# Reading a minibinder interface, mutation by mutation

Our target was a UPF0033 domain-containing protein.

Target sequence: MSGAPEQIAESLDLKGEVCPYTFVKTKLALEELQSGQALIIIVDNPSSAENVPRSLRSEGHIVADATKLNDTDWAITVIKA

Starting binder: VLPPGIRRILRFFSRTVDRFRAEGKLSPAEVLALYAWLADQWQNVRSARELIRRGRRQIRRVVGSPAARAEFMREYERFLRENQ

The predicted pose of the binder on its target:
Amino acid sequence: MSGAPEQIAESLDLKGEVCPYTFVKTKLALEELQSGQALIIIVDNPSSAENVPRSLRSEGHIVADATKLNDTDWAITVIKA
Amino acid sequence: VLPPGIRRILRFFSRTVDRFRAEGKLSPAEVLALYAWLADQWQNVRSARELIRRGRRQIRRVVGSPAARAEFMREYERFLRENQ
């Protein structure tokens, strides 16, 4: 868990949701952040786990980590460019 | 990065759809259609004025319950008035 004073690790729980919901919510959450801030996105389906990091990278953000938490869930850590 | 006016309108829609979904005022199909539309606007809209017009049309076309449609429209018009 990041504890840096100027870096806020926001969490966005998207379990049970699919695109386009996951796409829109992720983009809106990132719009609220400043460059260098991190967002942790939780998804529970393989399509989102593959597509969300790809979409974020295509827009220039840094996907610092994309880790499967258990049989069904992934945690994606993105740093806003 | 979206222009602030467009961003505020898209945020309004996302939040209102979420609330209406939680309150049982939108069917799953209606929620999906509204979010698909939002994703499309994120990629394609270029002015707040155009988005305002498209938003009114989308509420009328997608929200099937007359009561929910009227409530959504009233809140949208209030939002637009307060964010001029």

Every structure and every verdict on binding here came from computation, not from measurement.

## Helix 2 and the surface around target V24

Let's begin with A36I, which, it would seem, left predicted affinity for the target lower than that of the starting binder, our first reference. A36, on the binder's helix 2, had only grazed target P20. With isoleucine there, the complex could not be modeled reliably. Perhaps a branched side chain needed more room than the site offered.

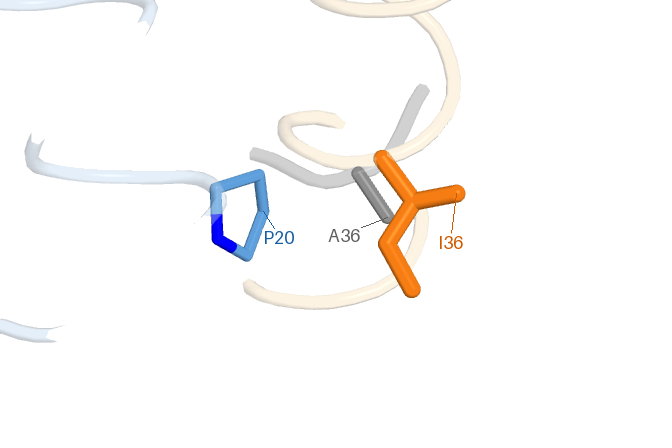
A36I beside target P20, with the old side chain in gray, the new one in orange and target residues in blue. Throughout, dashed lines are the polar contacts of just the one model drawn; only those that persist from model to model count as bonds in the text.

Where L2Y and Y35N were made together, predicted affinity fell sharply. Binder L2, in a loop, had merely brushed target E31, but Y35 on helix 2 had lain against target Y21, V24 and K25. The mutant had no dependable placement. Trading that broad aromatic ring for a small amide was the likelier cause, although neither mutation was tried alone.

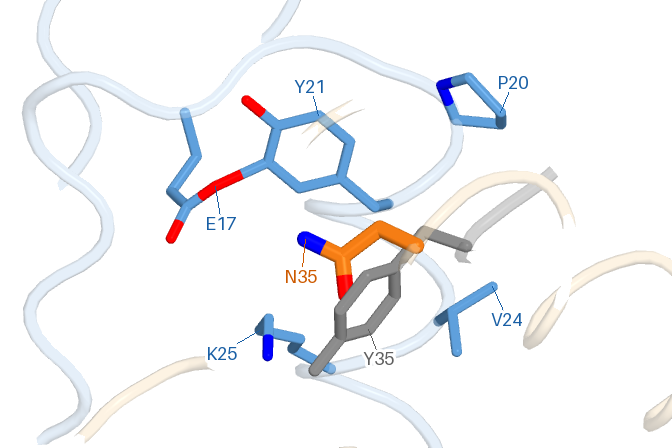
Y35N among target E17, P20, Y21, V24 and K25.

Modeling suggested that, upon L38M and W42M, the binder gained affinity. Both sat on helix 2. M38 rested on target V24, as the leucine had. W42 had covered target K27, L28 and E31, whereas M42 covered V24, K27 and L28. Meanwhile, binder L2 settled against E31, and both L2 and binder R7 gained hydrogen bonds to it. Flexible methionines may have let the surfaces fit more closely. This pair became the reference.

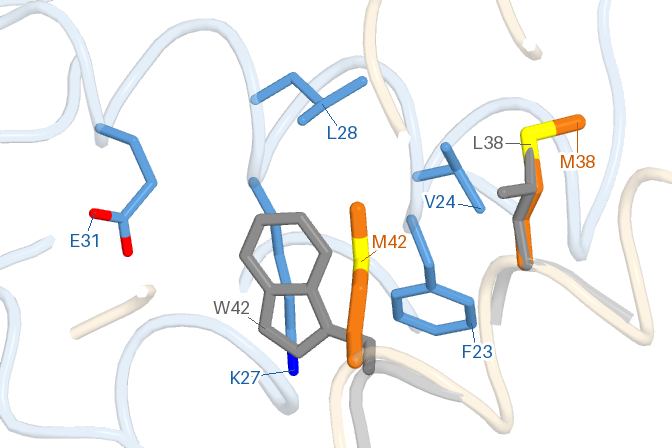
W42M and L38M against target F23, V24, K27, L28 and E31.

## The two helices facing target V24, K25 and L28

It would seem that S14Y left computed affinity far lower. In the reference, this serine on binder helix 1 lay just within reach of target K25 and L28. The tyrosine mutant gave no trustworthy complex, so crowding by the large ring was only an inference.

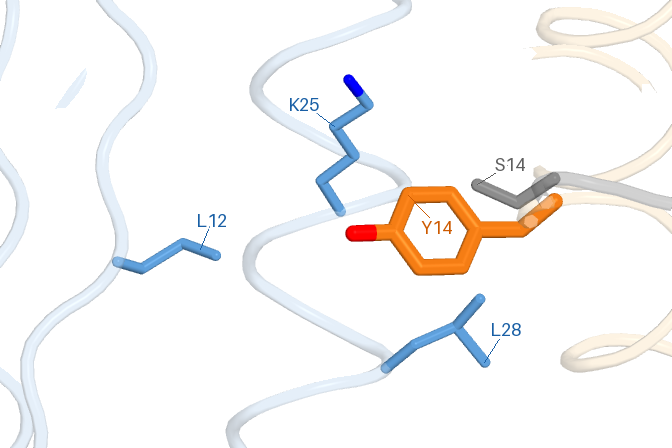
S14Y near target L12, K25 and L28.

Where M38G was made, the binder's predicted affinity dropped steeply. Glycine removed the side chain that had rested on target V24, and no convincing bound arrangement emerged. Glycine also tends to loosen helices, so the mutation may have cost both a nonpolar contact and some of helix 2's stability.

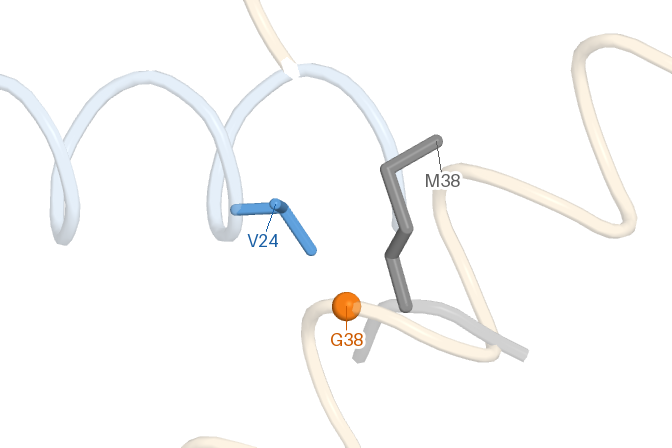
M38G opposite target V24.

Modeling suggested that, with R11H and M42W, the binder lost affinity. On helix 1, R11 had formed a salt bridge with target E32; histidine made a hydrogen bond instead and lay against L28 and E32. The returning tryptophan again met target E31 and gave up V24. Either shift could have been responsible, and the reference kept its methionine.

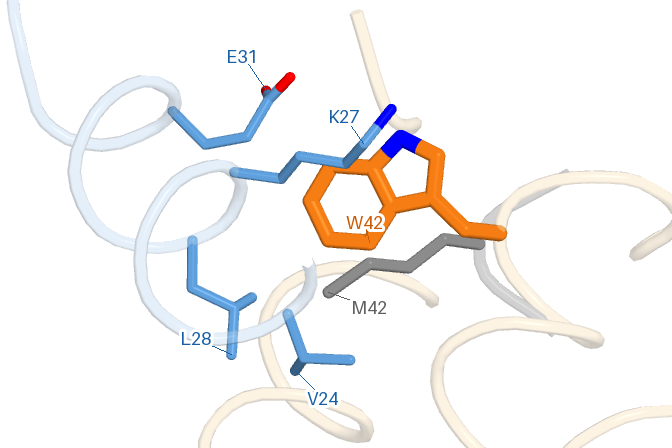
M42W with target V24, K27, L28 and E31.

The pair V1S and S14H appeared to leave predicted affinity lower. The binder's first residue only skimmed target E31, before and after. H14 pressed against target K25 and L28, and binder M42 and Q43 picked up target F23, while binder R11 lost its packing against E32. Notice that new contacts did not guarantee a better design. The histidine may have nudged the binder out of its earlier fit.

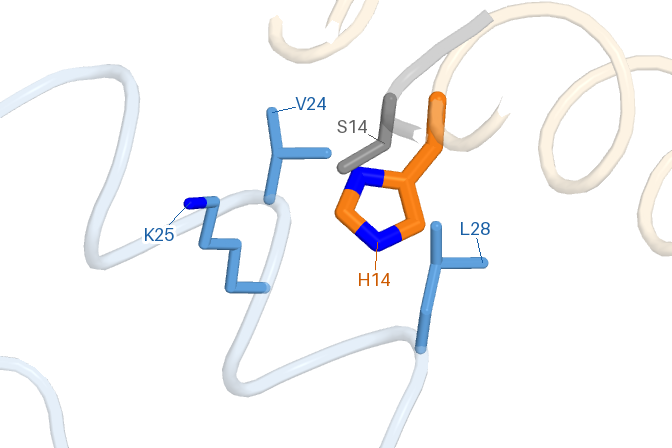
S14H alongside target V24, K25 and L28.

## The acidic flanks and the patch around target K27

Where R11N and R21N were made, modeled affinity slipped. These helix 1 arginines had formed salt bridges with target E32 and E17, respectively. N11 still managed a hydrogen bond to E32, but N21 held no lasting contact. Short, neutral asparagine presumably lacked the reach and charge to stand in at one or both sites. New contacts from binder L32 to target Y21 and from binder Q43 to target F23 did not make up the difference.

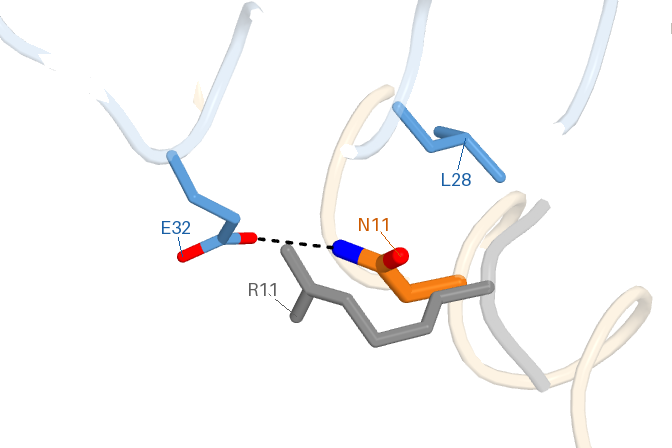
R11N beside target L28 and E32.

Modeling suggested that, upon M42R, the binder lost a great deal of affinity. Methionine had lain across target V24, K27 and L28, and the arginine mutant could not be placed with any certainty. A positive charge was probably unwelcome next to two nonpolar residues and a lysine.

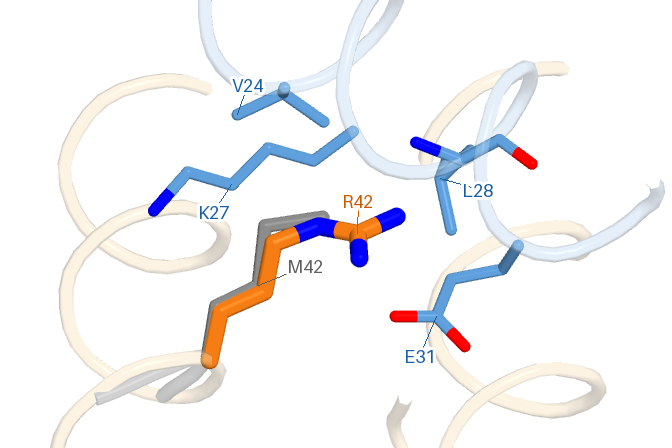
M42R, with the mutant laid onto the reference's pose, near target V24, K27, L28 and E31.

And M42V? It seemed to leave predicted affinity lower, though less drastically than arginine. Valine touched target F23 and K27 but let go of V24 and L28. Elsewhere, binder L2 gained target K27, and binder L32 gained target Y21. Being nonpolar was apparently not enough at position 42; methionine's length probably mattered too.

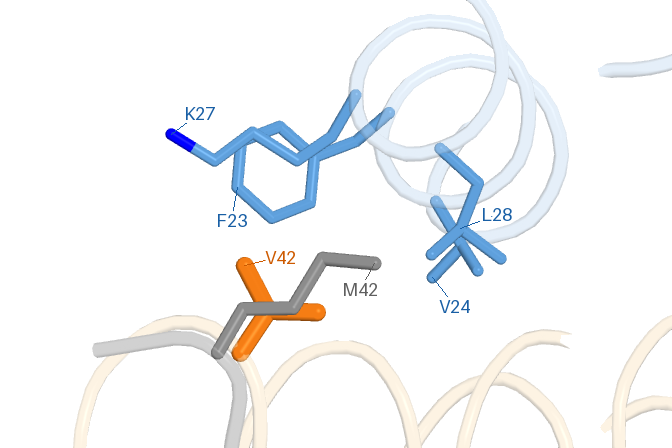
M42V against target F23, V24, K27 and L28.

Where R11Q and L32H were made, the binder's predicted affinity climbed. Glutamine gave up the salt bridge to target E32 and leaned on L28, while histidine, on helix 2, sat against target P20 just as leucine had. Those contacts did not really explain the gain, and neither mutation could claim it alone. Both went forward into the new reference.

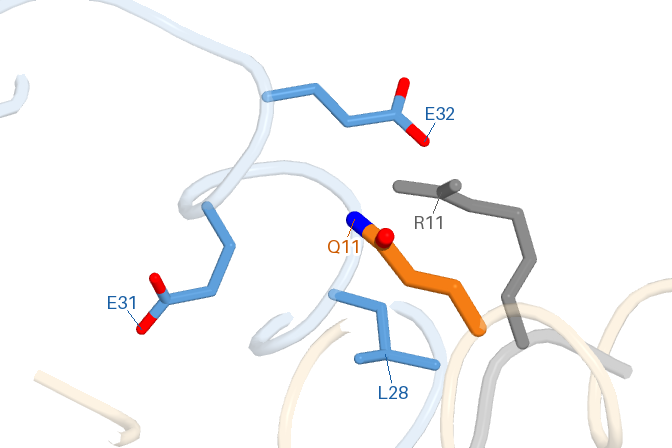
R11Q with target L28, E31 and E32.

Modeling suggested that L2R with L10V cost the binder affinity. L2 had nestled against target E31 and shared a backbone hydrogen bond with it, whereas arginine made no persistent contact. On helix 1, V10 engaged target L28, which L10 had scarcely reached. The lost loop contact was a plausible cause. Putting a positive residue near a glutamate had not been enough to produce a salt bridge.

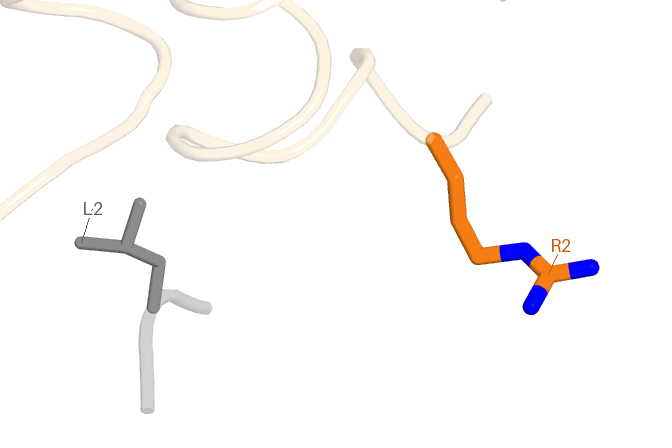
L2R, with the old binder laid onto the new pose and no target residue close enough to be drawn.

It would seem that M38Y and M42V left expected affinity much lower. Between them, the methionines had covered target V24, K27 and L28, and their replacements yielded no reliable complex. M42V alone had done less harm in the previous reference, which hinted that a rigid, bulky tyrosine fitted poorly over V24.

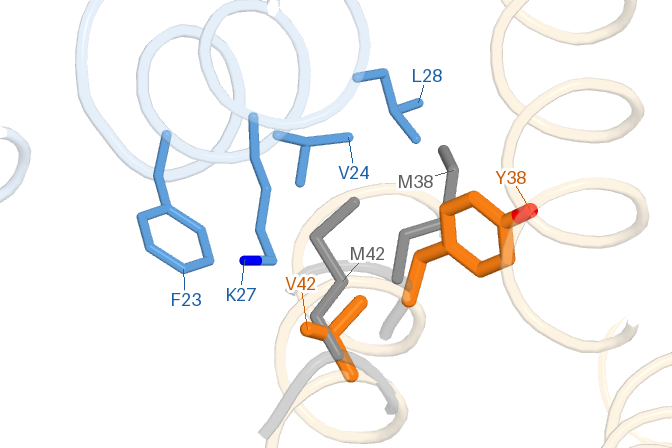
M42V and M38Y, with the mutant laid onto the reference's pose, near target F23, V24, K27 and L28.

## The edge near target E17 and P20

Where R21H was made, computed affinity slipped. The salt bridge to E17, in a target loop, disappeared, and histidine found no regular partner. Here position 21 changed on its own, giving us more direct evidence that a long, positively charged side chain suited this edge.

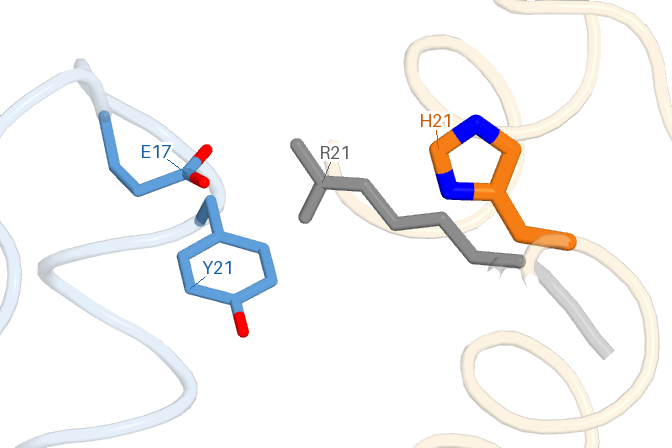
R21H near target E17 and Y21.

Modeling suggested that, upon R21Y and H32W, the binder lost affinity by a wide margin. The new tyrosine surrendered the bridge to target E17 and held on to nothing else. Tryptophan spread beyond target P20 onto V18 and C19, yet binder S14 lost the hydrogen bond it made to target K25 in this reference. The wider footprint apparently could not repay the missing polar contacts, and the bulky ring may itself have shifted the fit.

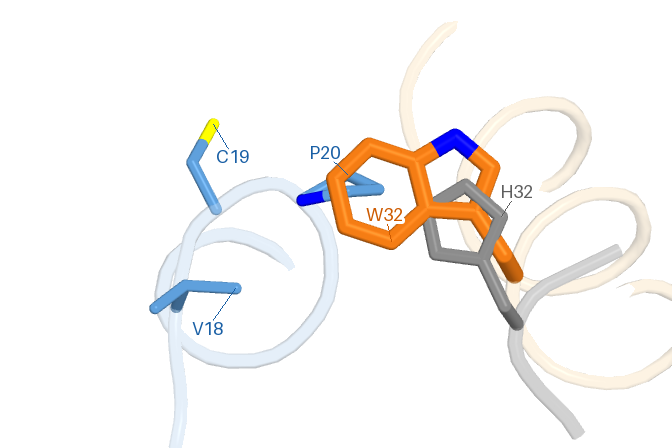
H32W over target V18, C19 and P20.

## Helix 1 and the amino-terminal loop

S14L, it would seem, left predicted affinity far lower. Leucine lay against target K25 and L28 but could not offer serine's hydrogen bond to K25. Recall that tyrosine here had also fared badly, and histidine had been part of a losing pair. All three were larger than serine, suggesting a site suited to something small and polar.

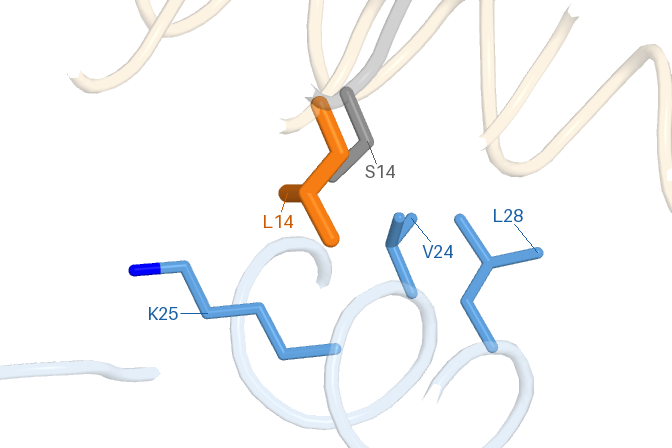
S14L beside target V24, K25 and L28.

Where V1S was made alone, predicted affinity climbed, and the mutant became the reference. Serine, like valine, only brushed target E31 from the tip of the binder's loop, so the contacts offered no explanation. The result did point toward S14H as the trouble in the earlier pair, although the surrounding sequence had changed since then.

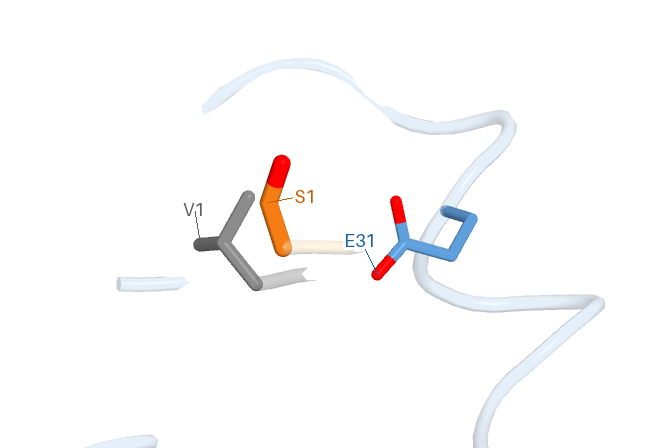
V1S near target E31.

## The whole interface

That last mutant was the best overall. It carried V1S, R11Q, L32H, L38M and W42M, and it was predicted to bind far better than the start.

Final binder: SLPPGIRRILQFFSRTVDRFRAEGKLSPAEVHALYAWMADQMQNVRSARELIRRGRRQIRRVVGSPAARAEFMREYERFLRENQ

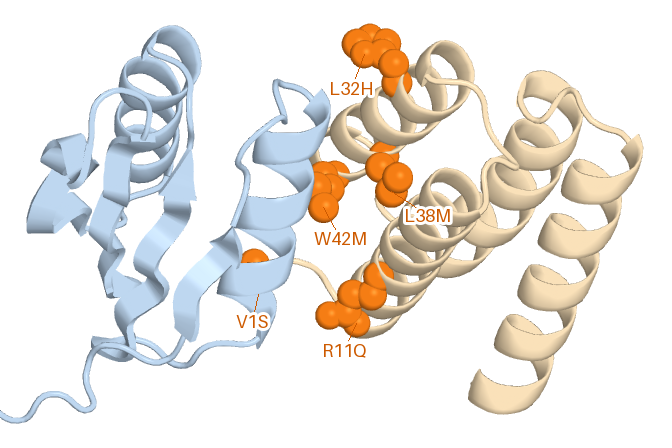
The whole final complex, with the target in pale blue, the binder in pale orange and the side chains that differ from the start as orange spheres.

So what did this target want from a binder? At the center, the predictions favored a largely nonpolar face on helix 2. Binder Y35 laid its ring against target Y21, V24 and K25, and little A39 met target F23. Two long, flexible methionines completed the face, M38 on target V24 and M42 across F23, V24, K27 and L28.

Around that center, they favored well-placed polar groups on helix 1: a long, positive R21 for target E17 and a small, hydrogen-bonding S14 for target K25. Binder D18, never varied, also held target K25 and Y21. A neutral Q11 sufficed opposite target E32, forming a hydrogen bond in the final model. At the edges, binder H32 rested on target P20, binder L2 and R7 lay against target E31, and serine was preferred to valine at position 1.

As for what to avoid, the predictions went against extra bulk at binder positions 14 and 36, glycine at 38, arginine or a short valine at 42, and the loss of R21. Replacing L2 or Y35, or putting tyrosine at 38 or tryptophan at 32, also looked unfavorable, though those warnings came only from paired mutations.